Interviewer: The target is an IclR family transcriptional regulator from an unclassified Amycolatopsis.

Target sequence: MEDLFQATSETVHLAVPDGREVLYLEKVSGHRQAPSRVAGRMPMHCTATGKVLLAFGPRNLVEEVLASPLERRTPHTVNAPGVLLSELARAKANGSAVEYEQTRVGYASVAIPLTGATGLTTGALSITAPTFRADVDKYAGLLAMVSHRITKTISAMRSSAGVP

Starting binder: SEQERELRRASRVFDRYKAMDVSGYSKEDQKELTRDGLEVIENANKLREYREAGEPGLAEEAYRQLKKYRKLLKRVIRRLQS

Predicted structure:
């Protein structure tokens, strides 16, 4: 995670699923700010990390998320189920999810899945930046380069945060 | 081909689903829409992938599932919007 921060000067998050929500296990931001909290929880439908966890996670997770109302956090939040499903299909095809201002106006995020030894997605790694300077293709490439190191760490962090 | 036509039909039905505000329907109806919508988009993507990869057996199976769930999705949309 430090390498990503050093390369971008943008906020880096490590996240895992916790029920129908995204649990943020780690944040590296140093001197720049993005709206996030360590051990905070966010909706899956509007976060890049959540869209990754849904797109690469078990099918019943998508059904559970759609069984509850999709909160509109900004004017840009996707809250129609069919539009969300289209985004998840695109994320699966691309290997990454991008959200523009769906969680907070003025910010964009890119996330990729963290795949464990079993081939299962165990978490997500993301970069969040102000929309005006976000380079989503660059961020997706950088995320992929470091993902293998992060996957081995995530199980220990889930245990420390009280996630099963 | 039949597979190409089915992809176009499924795209049109899925576009109707994308345009829906489902919040006023019962939980059971919302679950049905979600299940059928998931099957449609997943099998459409499988069909495209298997055709491109030259996997005709897998493409035919994806086509059959796509056709099945496109019809189911269309029926539930018509019932709810009637």
């Amino acid at each position: 995670m430090e390498d990503l921060f050093q390369a971008t000067s943008e906020t880096v998050h490590l996240a895992v699923p916790d029920g129908r929500e995204v649990l943020y296990l780690e944040k590296v931001s140093g001197h720049r700010q993005a709206p996030s909290r360590v051990a905070g929880r966010m909706p899956m439908h509007c976060t890049a990390t959540g869209k990754v966890l849904l797109a690469f996670g078990p099918r019943n997770l998508v059904e559970e998320v759609l069984a509850s109302p999709l909160e509109r956090r900004t004017p840009h939040t996707v809250n129609a189920p069919g539009v969300l499903l289209s985004e998840l299909a695109r994320a699966k095809a691309n290997g990454s999810a991008v959200e523009y201002e769906q969680t907070r106006v003025g910010y964009a995020s890119v996330a990729i899945p963290l795949t464990g030894a079993t081939g299962l997605t165990t978490g997500a790694l993301s970069i969040t930046a102000p929309t005006f300077r976000a380079d989503v293709d660059k961020y997706a490439g950088l995320l992929a380069m470091v993902s293998h190191r992060i996957t081995k760490t995530i199980s220990a962090m889930r245990s420390s945060a009280g996630v099963p | 081909s039949e597979q190409e036509r089915e992809l176009r039909r499924a795209s049109r039905v899925f576009d109707r689903y994308k345009a829906m505000d489902v919040s006023g329907y019962s939980k059971e109806d919302q679950k049905e829409l979600t299940r059928d919508g998931l099957e449609v988009i997943e099998n459409a993507n499988k069909l495209r992938e298997y055709r491109e990869a030259g996997e005709p057996g897998l493409a035919e199976e994806a086509y059959r599932q796509l056709k099945k769930y496109r019809k189911l999705l269309k029926r539930v949309i018509r019932r709810l919007q009637s």

Designer: Every structure and binding verdict here comes from computation, not measurement.

Interviewer: The first variant is K18M+T34I. In the binder's first helix, K18 rests against target G82, V83 and S86; in its second, T34 meets target L66. What happens?

Designer: It scores below the starting design, which remains the incumbent. The model cannot place it reliably, and either mutation could be responsible.

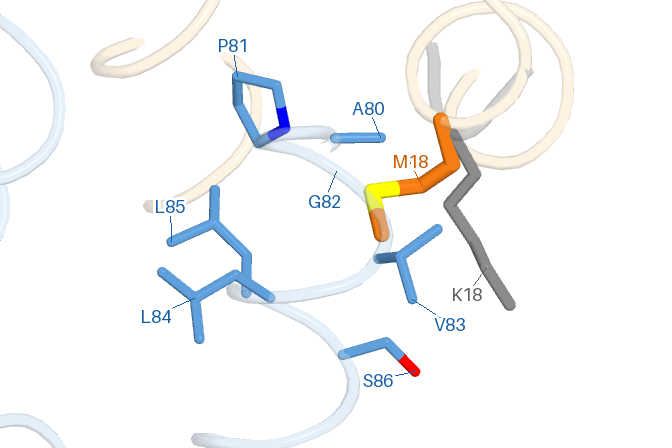
K18M overlaid on the earlier pose near target G82, V83 and S86, with old side chains gray, new ones orange and target residues blue. The close-ups each come from a single predicted structure, whose polar contacts are dashed; the text counts only contacts that most of the models share.

Interviewer: What about L38M? This second-helix leucine lies against target R59, V62 and L85.

Designer: It is predicted to bind better and becomes the incumbent. Methionine keeps the same neighbors, so contacts alone don't explain the gain. Its flexible, unbranched chain may fit them more comfortably.

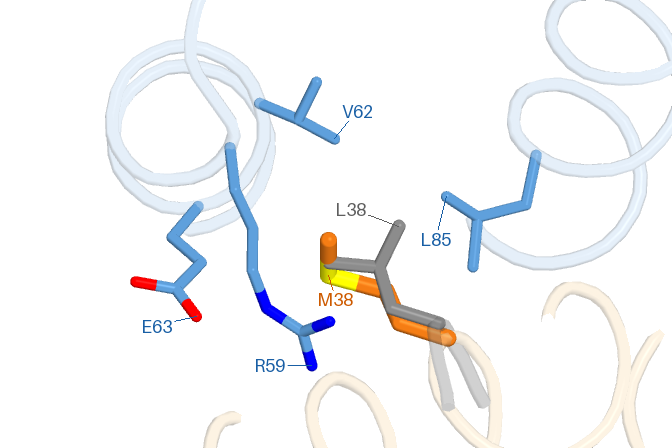
L38M beside target R59, V62, E63 and L85.

Interviewer: Y17E replaces a first-helix tyrosine covering target P81, G82 and L85.

Designer: That scores far below the incumbent, with no dependable binding arrangement. A charged carboxylate is probably a poor substitute for a ring on this nonpolar surface.

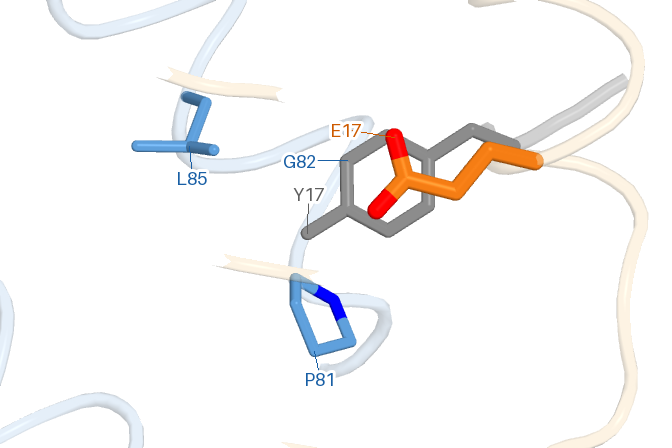
Y17E overlaid on the earlier pose near target P81, G82 and L85.

Interviewer: And V22I+E42Y? The binder's loop residue V22 touches target P81, while E42 forms a salt bridge with target R59.

Designer: The pair is predicted to be very harmful, and its placement is uncertain. Tyrosine cannot supply that salt bridge, though a bulkier loop residue could also be at fault.

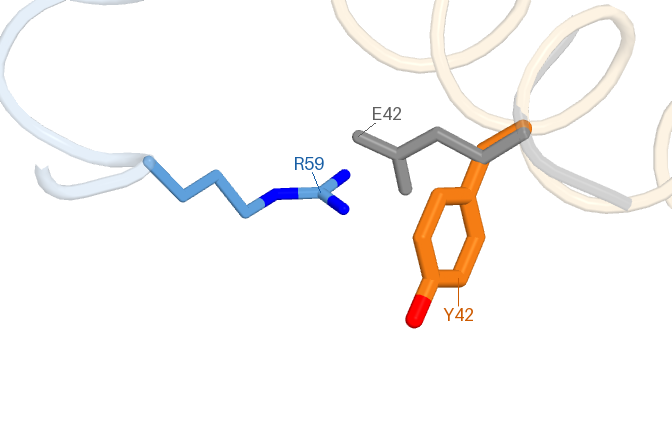
E42Y overlaid on the earlier pose near target R59.

Interviewer: T34A shortens the threonine facing target L66. How does it fare?

Designer: It scores far above the incumbent and takes over. Alanine still touches L66. Elsewhere, binder F14 meets target L85 as Y17 leaves it, and binder K27 forms a salt bridge with target E64, while also nearing the like-charged R20. A small, helix-favoring residue without a hydroxyl may let the binder settle differently.

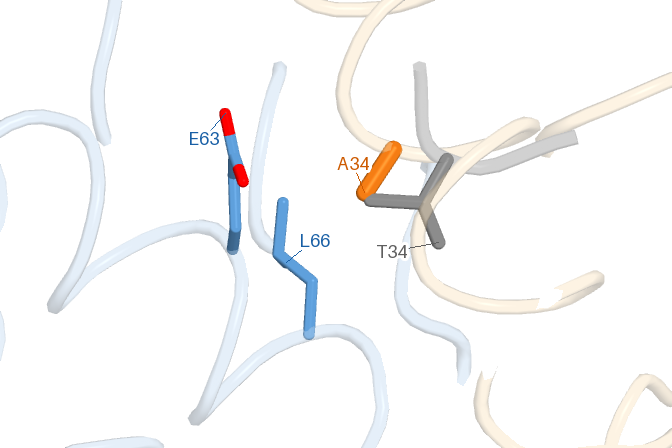
T34A beside target E63 and L66.

Interviewer: Next is R16A+Q30K. Binder R16 has no consistent target partner, and Q30, in the second helix, leans on target A67.

Designer: The model rates this variant more likely to bind, so both mutations carry forward. A16 stays out of contact and K30 keeps A67, while binder M38 loses touch with target L66, and binder I41 with target L85. None of that explains the gain or singles out either mutation.

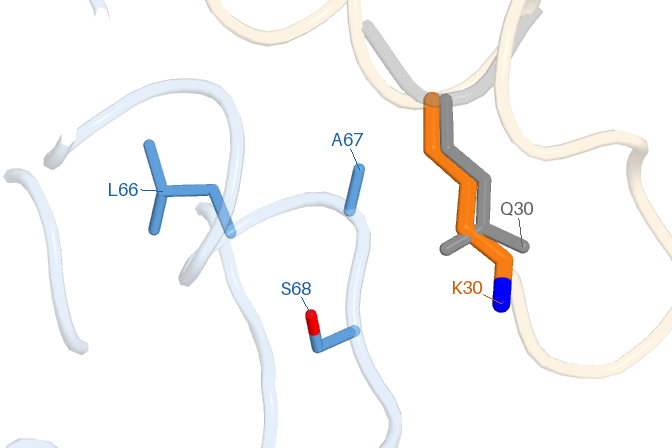
Q30K beside target L66, A67 and S68.

Interviewer: What does A34Y do to the alanine against target L66?

Designer: Predicted binding is much worse, with no trustworthy pose. The ring probably needs more room than this spot offers.

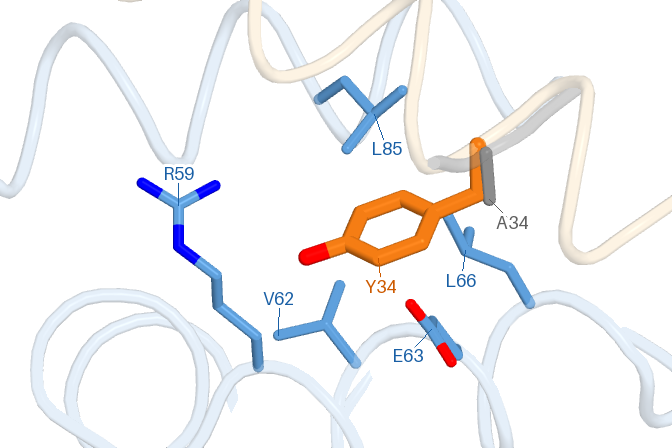
A34Y with target R59, V62, E63, L66 and L85.

Interviewer: Consider Y17G+K31N. Y17 now covers target P81 and G82. K31, in the second helix, pairs with target E64 and touches A67.

Designer: It falls far below the incumbent, and the model finds no convincing placement. Losing the ring, losing the salt bridge or loosening a helix with glycine could each contribute.

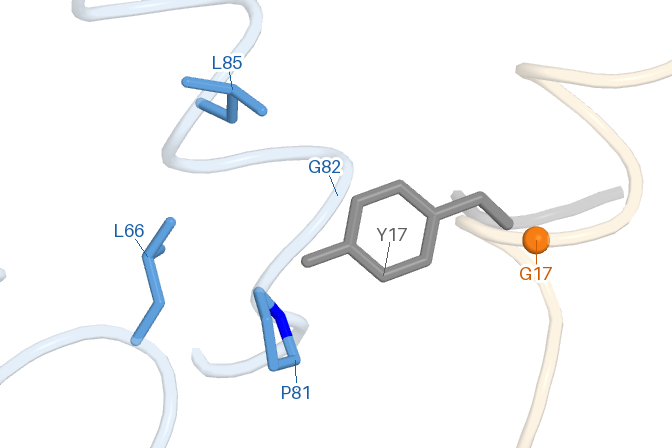
Y17G overlaid on the earlier pose near target L66, P81, G82 and L85.

Interviewer: Y17F removes just the hydroxyl from that tyrosine over target P81 and G82.

Designer: It is predicted to bind worse. Phenylalanine keeps both contacts and reaches target L85 too. The hydroxyl seems to matter, but the contacts don't show why.

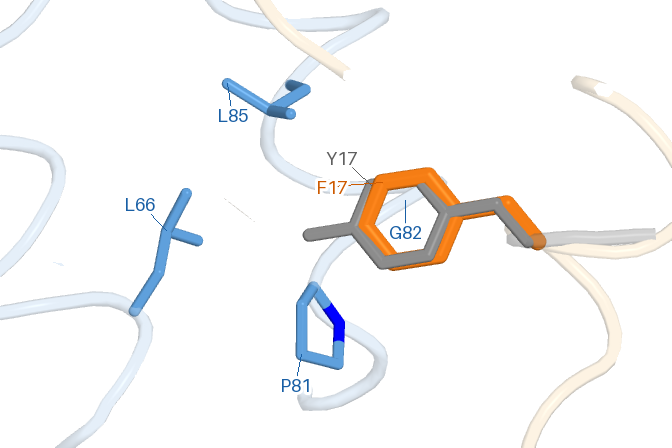
Y17F beside target L66, P81, G82 and L85.

Interviewer: How about K27A+I41K, both in the second helix? K27 sits near target R20 and pairs with E64; I41 rests on target A89.

Designer: Together they are predicted to be very harmful. A27 merely grazes target A67, and K41 still meets A89. The lost salt bridge, or a new charge against a nonpolar residue, might account for it.

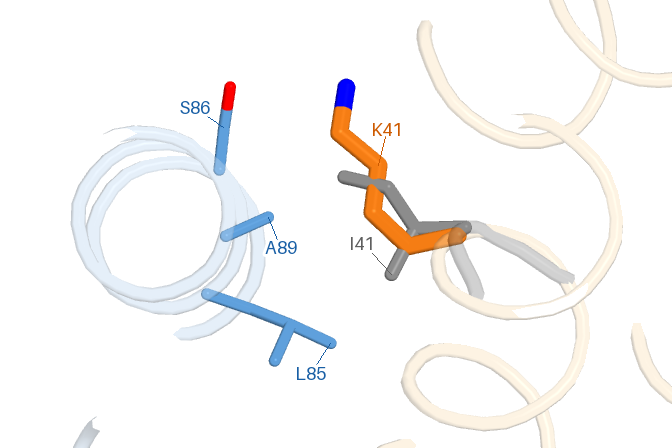
I41K beside target L85, S86 and A89.

Interviewer: Then R35M+M38R. Binder R35 now forms a salt bridge with target E63, and M38 nestles among target R59, V62, E63 and L85.

Designer: This variant is much less likely to bind, by the model. M35 touches E63 without the charge pairing. R38 hydrogen-bonds to the R59 backbone and retains R59 and L85, but loses V62 and E63 and brings its positive charge near R59's. Binder Y17 regains L85. Repulsion and the missing salt bridge plausibly outweigh the additions.

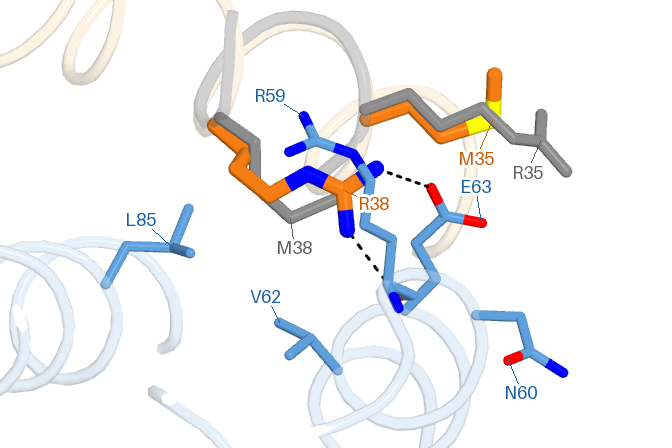
M38R and R35M beside target R59, N60, V62, E63 and L85.

Interviewer: A34F puts phenylalanine in place of the alanine touching target L66.

Designer: It scores far below the incumbent and cannot be positioned reliably. Since tyrosine fares similarly, bulk is a likelier problem than the hydroxyl.

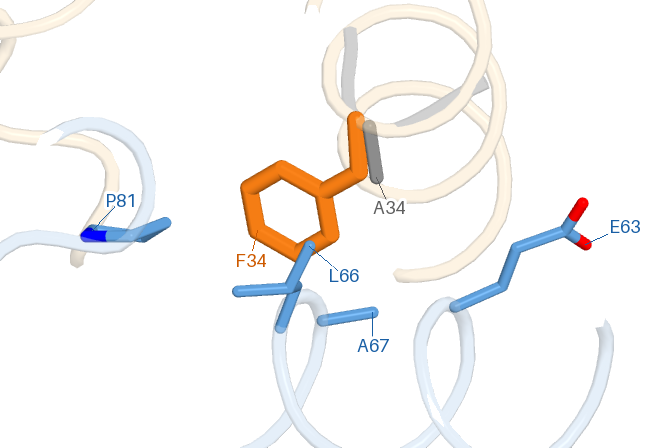
A34F overlaid on the earlier pose near target E63, L66, A67 and P81.

Interviewer: What about K31N alone, changing the lysine that pairs with target E64 and touches A67?

Designer: By itself, it is predicted to bind much worse. Asparagine only brushes target E63 and A67, and the salt bridge disappears. Binder M38 regains target L66 and I41 regains L85, evidently without compensating. Lysine's reach and charge both seem valuable.

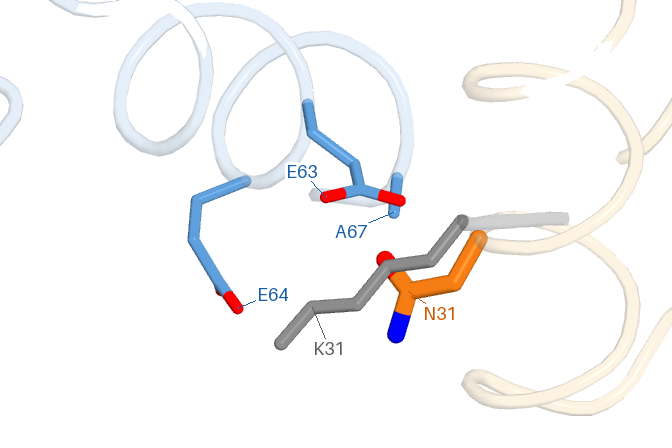
K31N beside target E63, E64 and A67.

Interviewer: F14I+K18M alters the first helix, where F14 meets target L85 and K18 lies along target G82 and V83.

Designer: The score drops far below the incumbent's. I14 has no lasting target contact, although M18 keeps its neighbors and adds S86, and binder I41 picks up L85. Losing the ring's reach is a plausible cause, but K18M also appeared in an earlier losing pair.

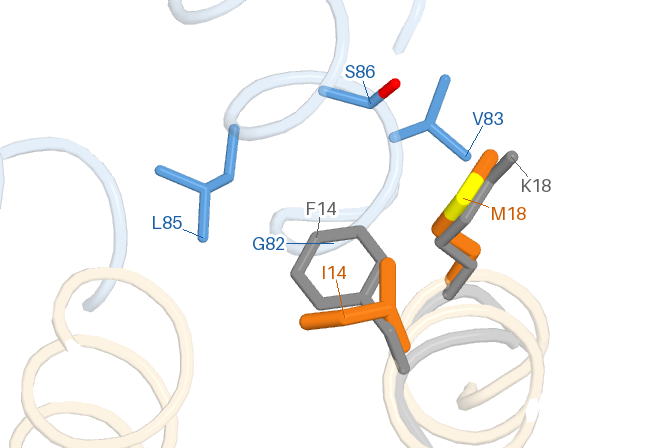
K18M and F14I with target G82, V83, L85 and S86.

Interviewer: And Y17Q+K18S, where the old side chains span target P81, G82 and V83?

Designer: Binding looks much less likely to the model, which settles on no clear arrangement. Smaller polar residues probably cover this patch poorly, though their effects can't be separated.

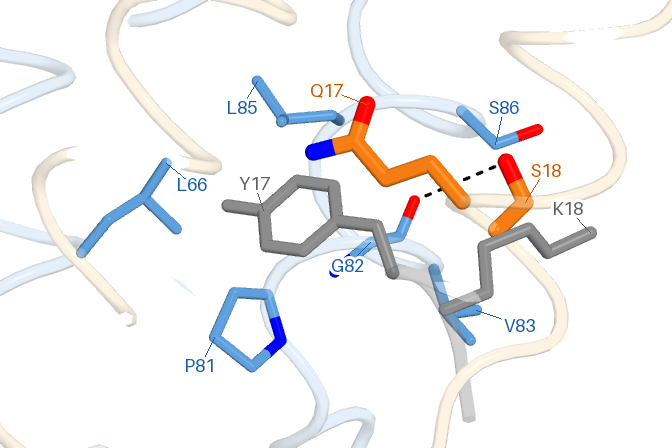
K18S and Y17Q with target L66, P81, G82, V83, L85 and S86.

Interviewer: Y17D+K31A replaces the ring on target P81 and G82, along with the lysine at target E64 and A67.

Designer: It is predicted to be very harmful, with no reliable pose. That fits the single mutations at both positions, which suggest that the ring and the lysine each matter.

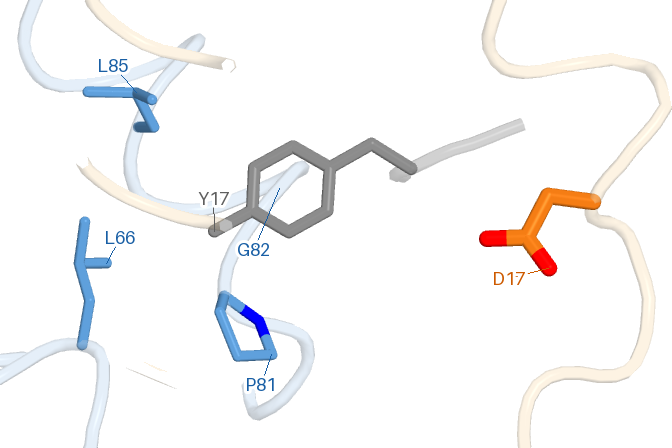
Y17D overlaid on the earlier pose near target L66, P81, G82 and L85.

Interviewer: M38L restores leucine where methionine touches target R59, V62, E63 and L85.

Designer: The reversal scores below the incumbent. Leucine keeps R59, V62 and L85 but misses E63, supporting the idea that methionine's reach and flexibility suit this site.

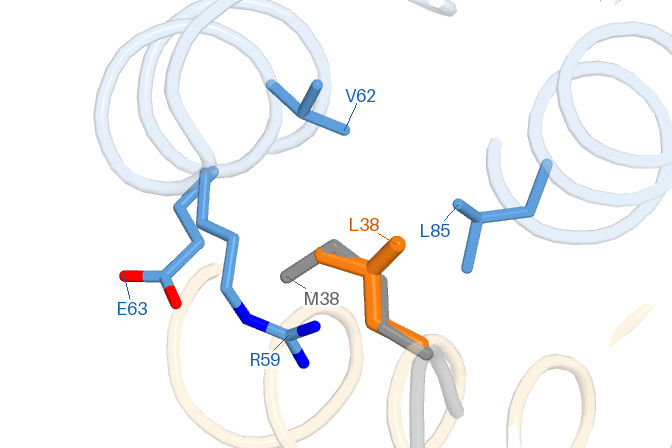
M38L beside target R59, V62, E63 and L85.

Interviewer: What of K27G+A34V? K27 pairs with target E64 near R20, and A34 touches target L66.

Designer: The combination is predicted to be harmless, scoring about level, so the incumbent stays. G27 scarcely reaches target A67, V34 contacts target V62, E63 and L66, and binder F14 adds target G82. Either K27 is dispensable or valine offsets its loss. The former would point to I41K as the trouble in K27A+I41K.

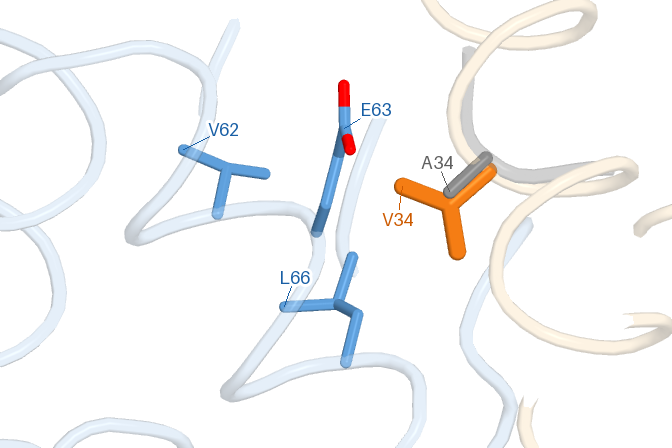
A34V beside target V62, E63 and L66.

Interviewer: Which design comes out best overall?

Designer: The one carrying R16A+Q30K+T34A+L38M. It scores far above the start, with a confidently predicted interface.

Final binder: SEQERELRRASRVFDAYKAMDVSGYSKEDKKELARDGMEVIENANKLREYREAGEPGLAEEAYRQLKKYRKLLKRVIRRLQS

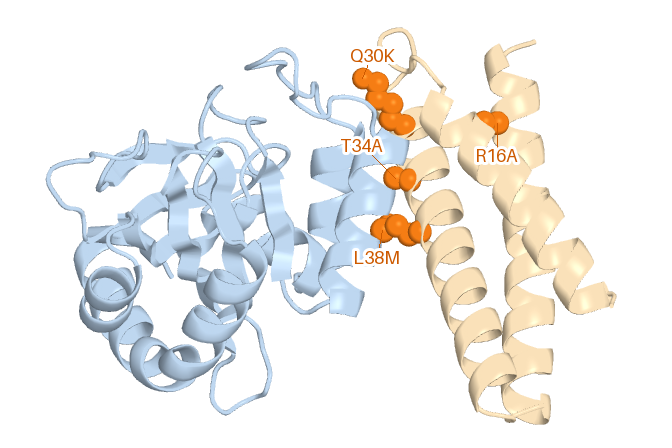
The final complex, with the target pale blue, the binder pale orange and side chains that differ from the start as orange spheres.

Interviewer: So what does this target want from a binder?

Designer: The predictions favor a nonpolar center bordered by complementary charges. On the binder's first helix, they favor tyrosine at 17 over target P81 and G82, ahead of even phenylalanine. F14 and K18 flank it and seem worth keeping, though they change only in paired mutations.

On the second helix, position 34 does best with something small and nonpolar against target L66: alanine, or perhaps valine. Position 38 favors methionine among target R59, V62, E63 and L85, and position 31 favors lysine reaching target E64. Binder R35 pairing with target E63, E39 and E42 pairing with target R59, and I41 on target A89 complete the pattern, but their individual contributions are untested.

The predictions argue against aromatic bulk at 34, acids at 17 and a short neutral residue at 31, and more tentatively against positive charge at 38 or 41.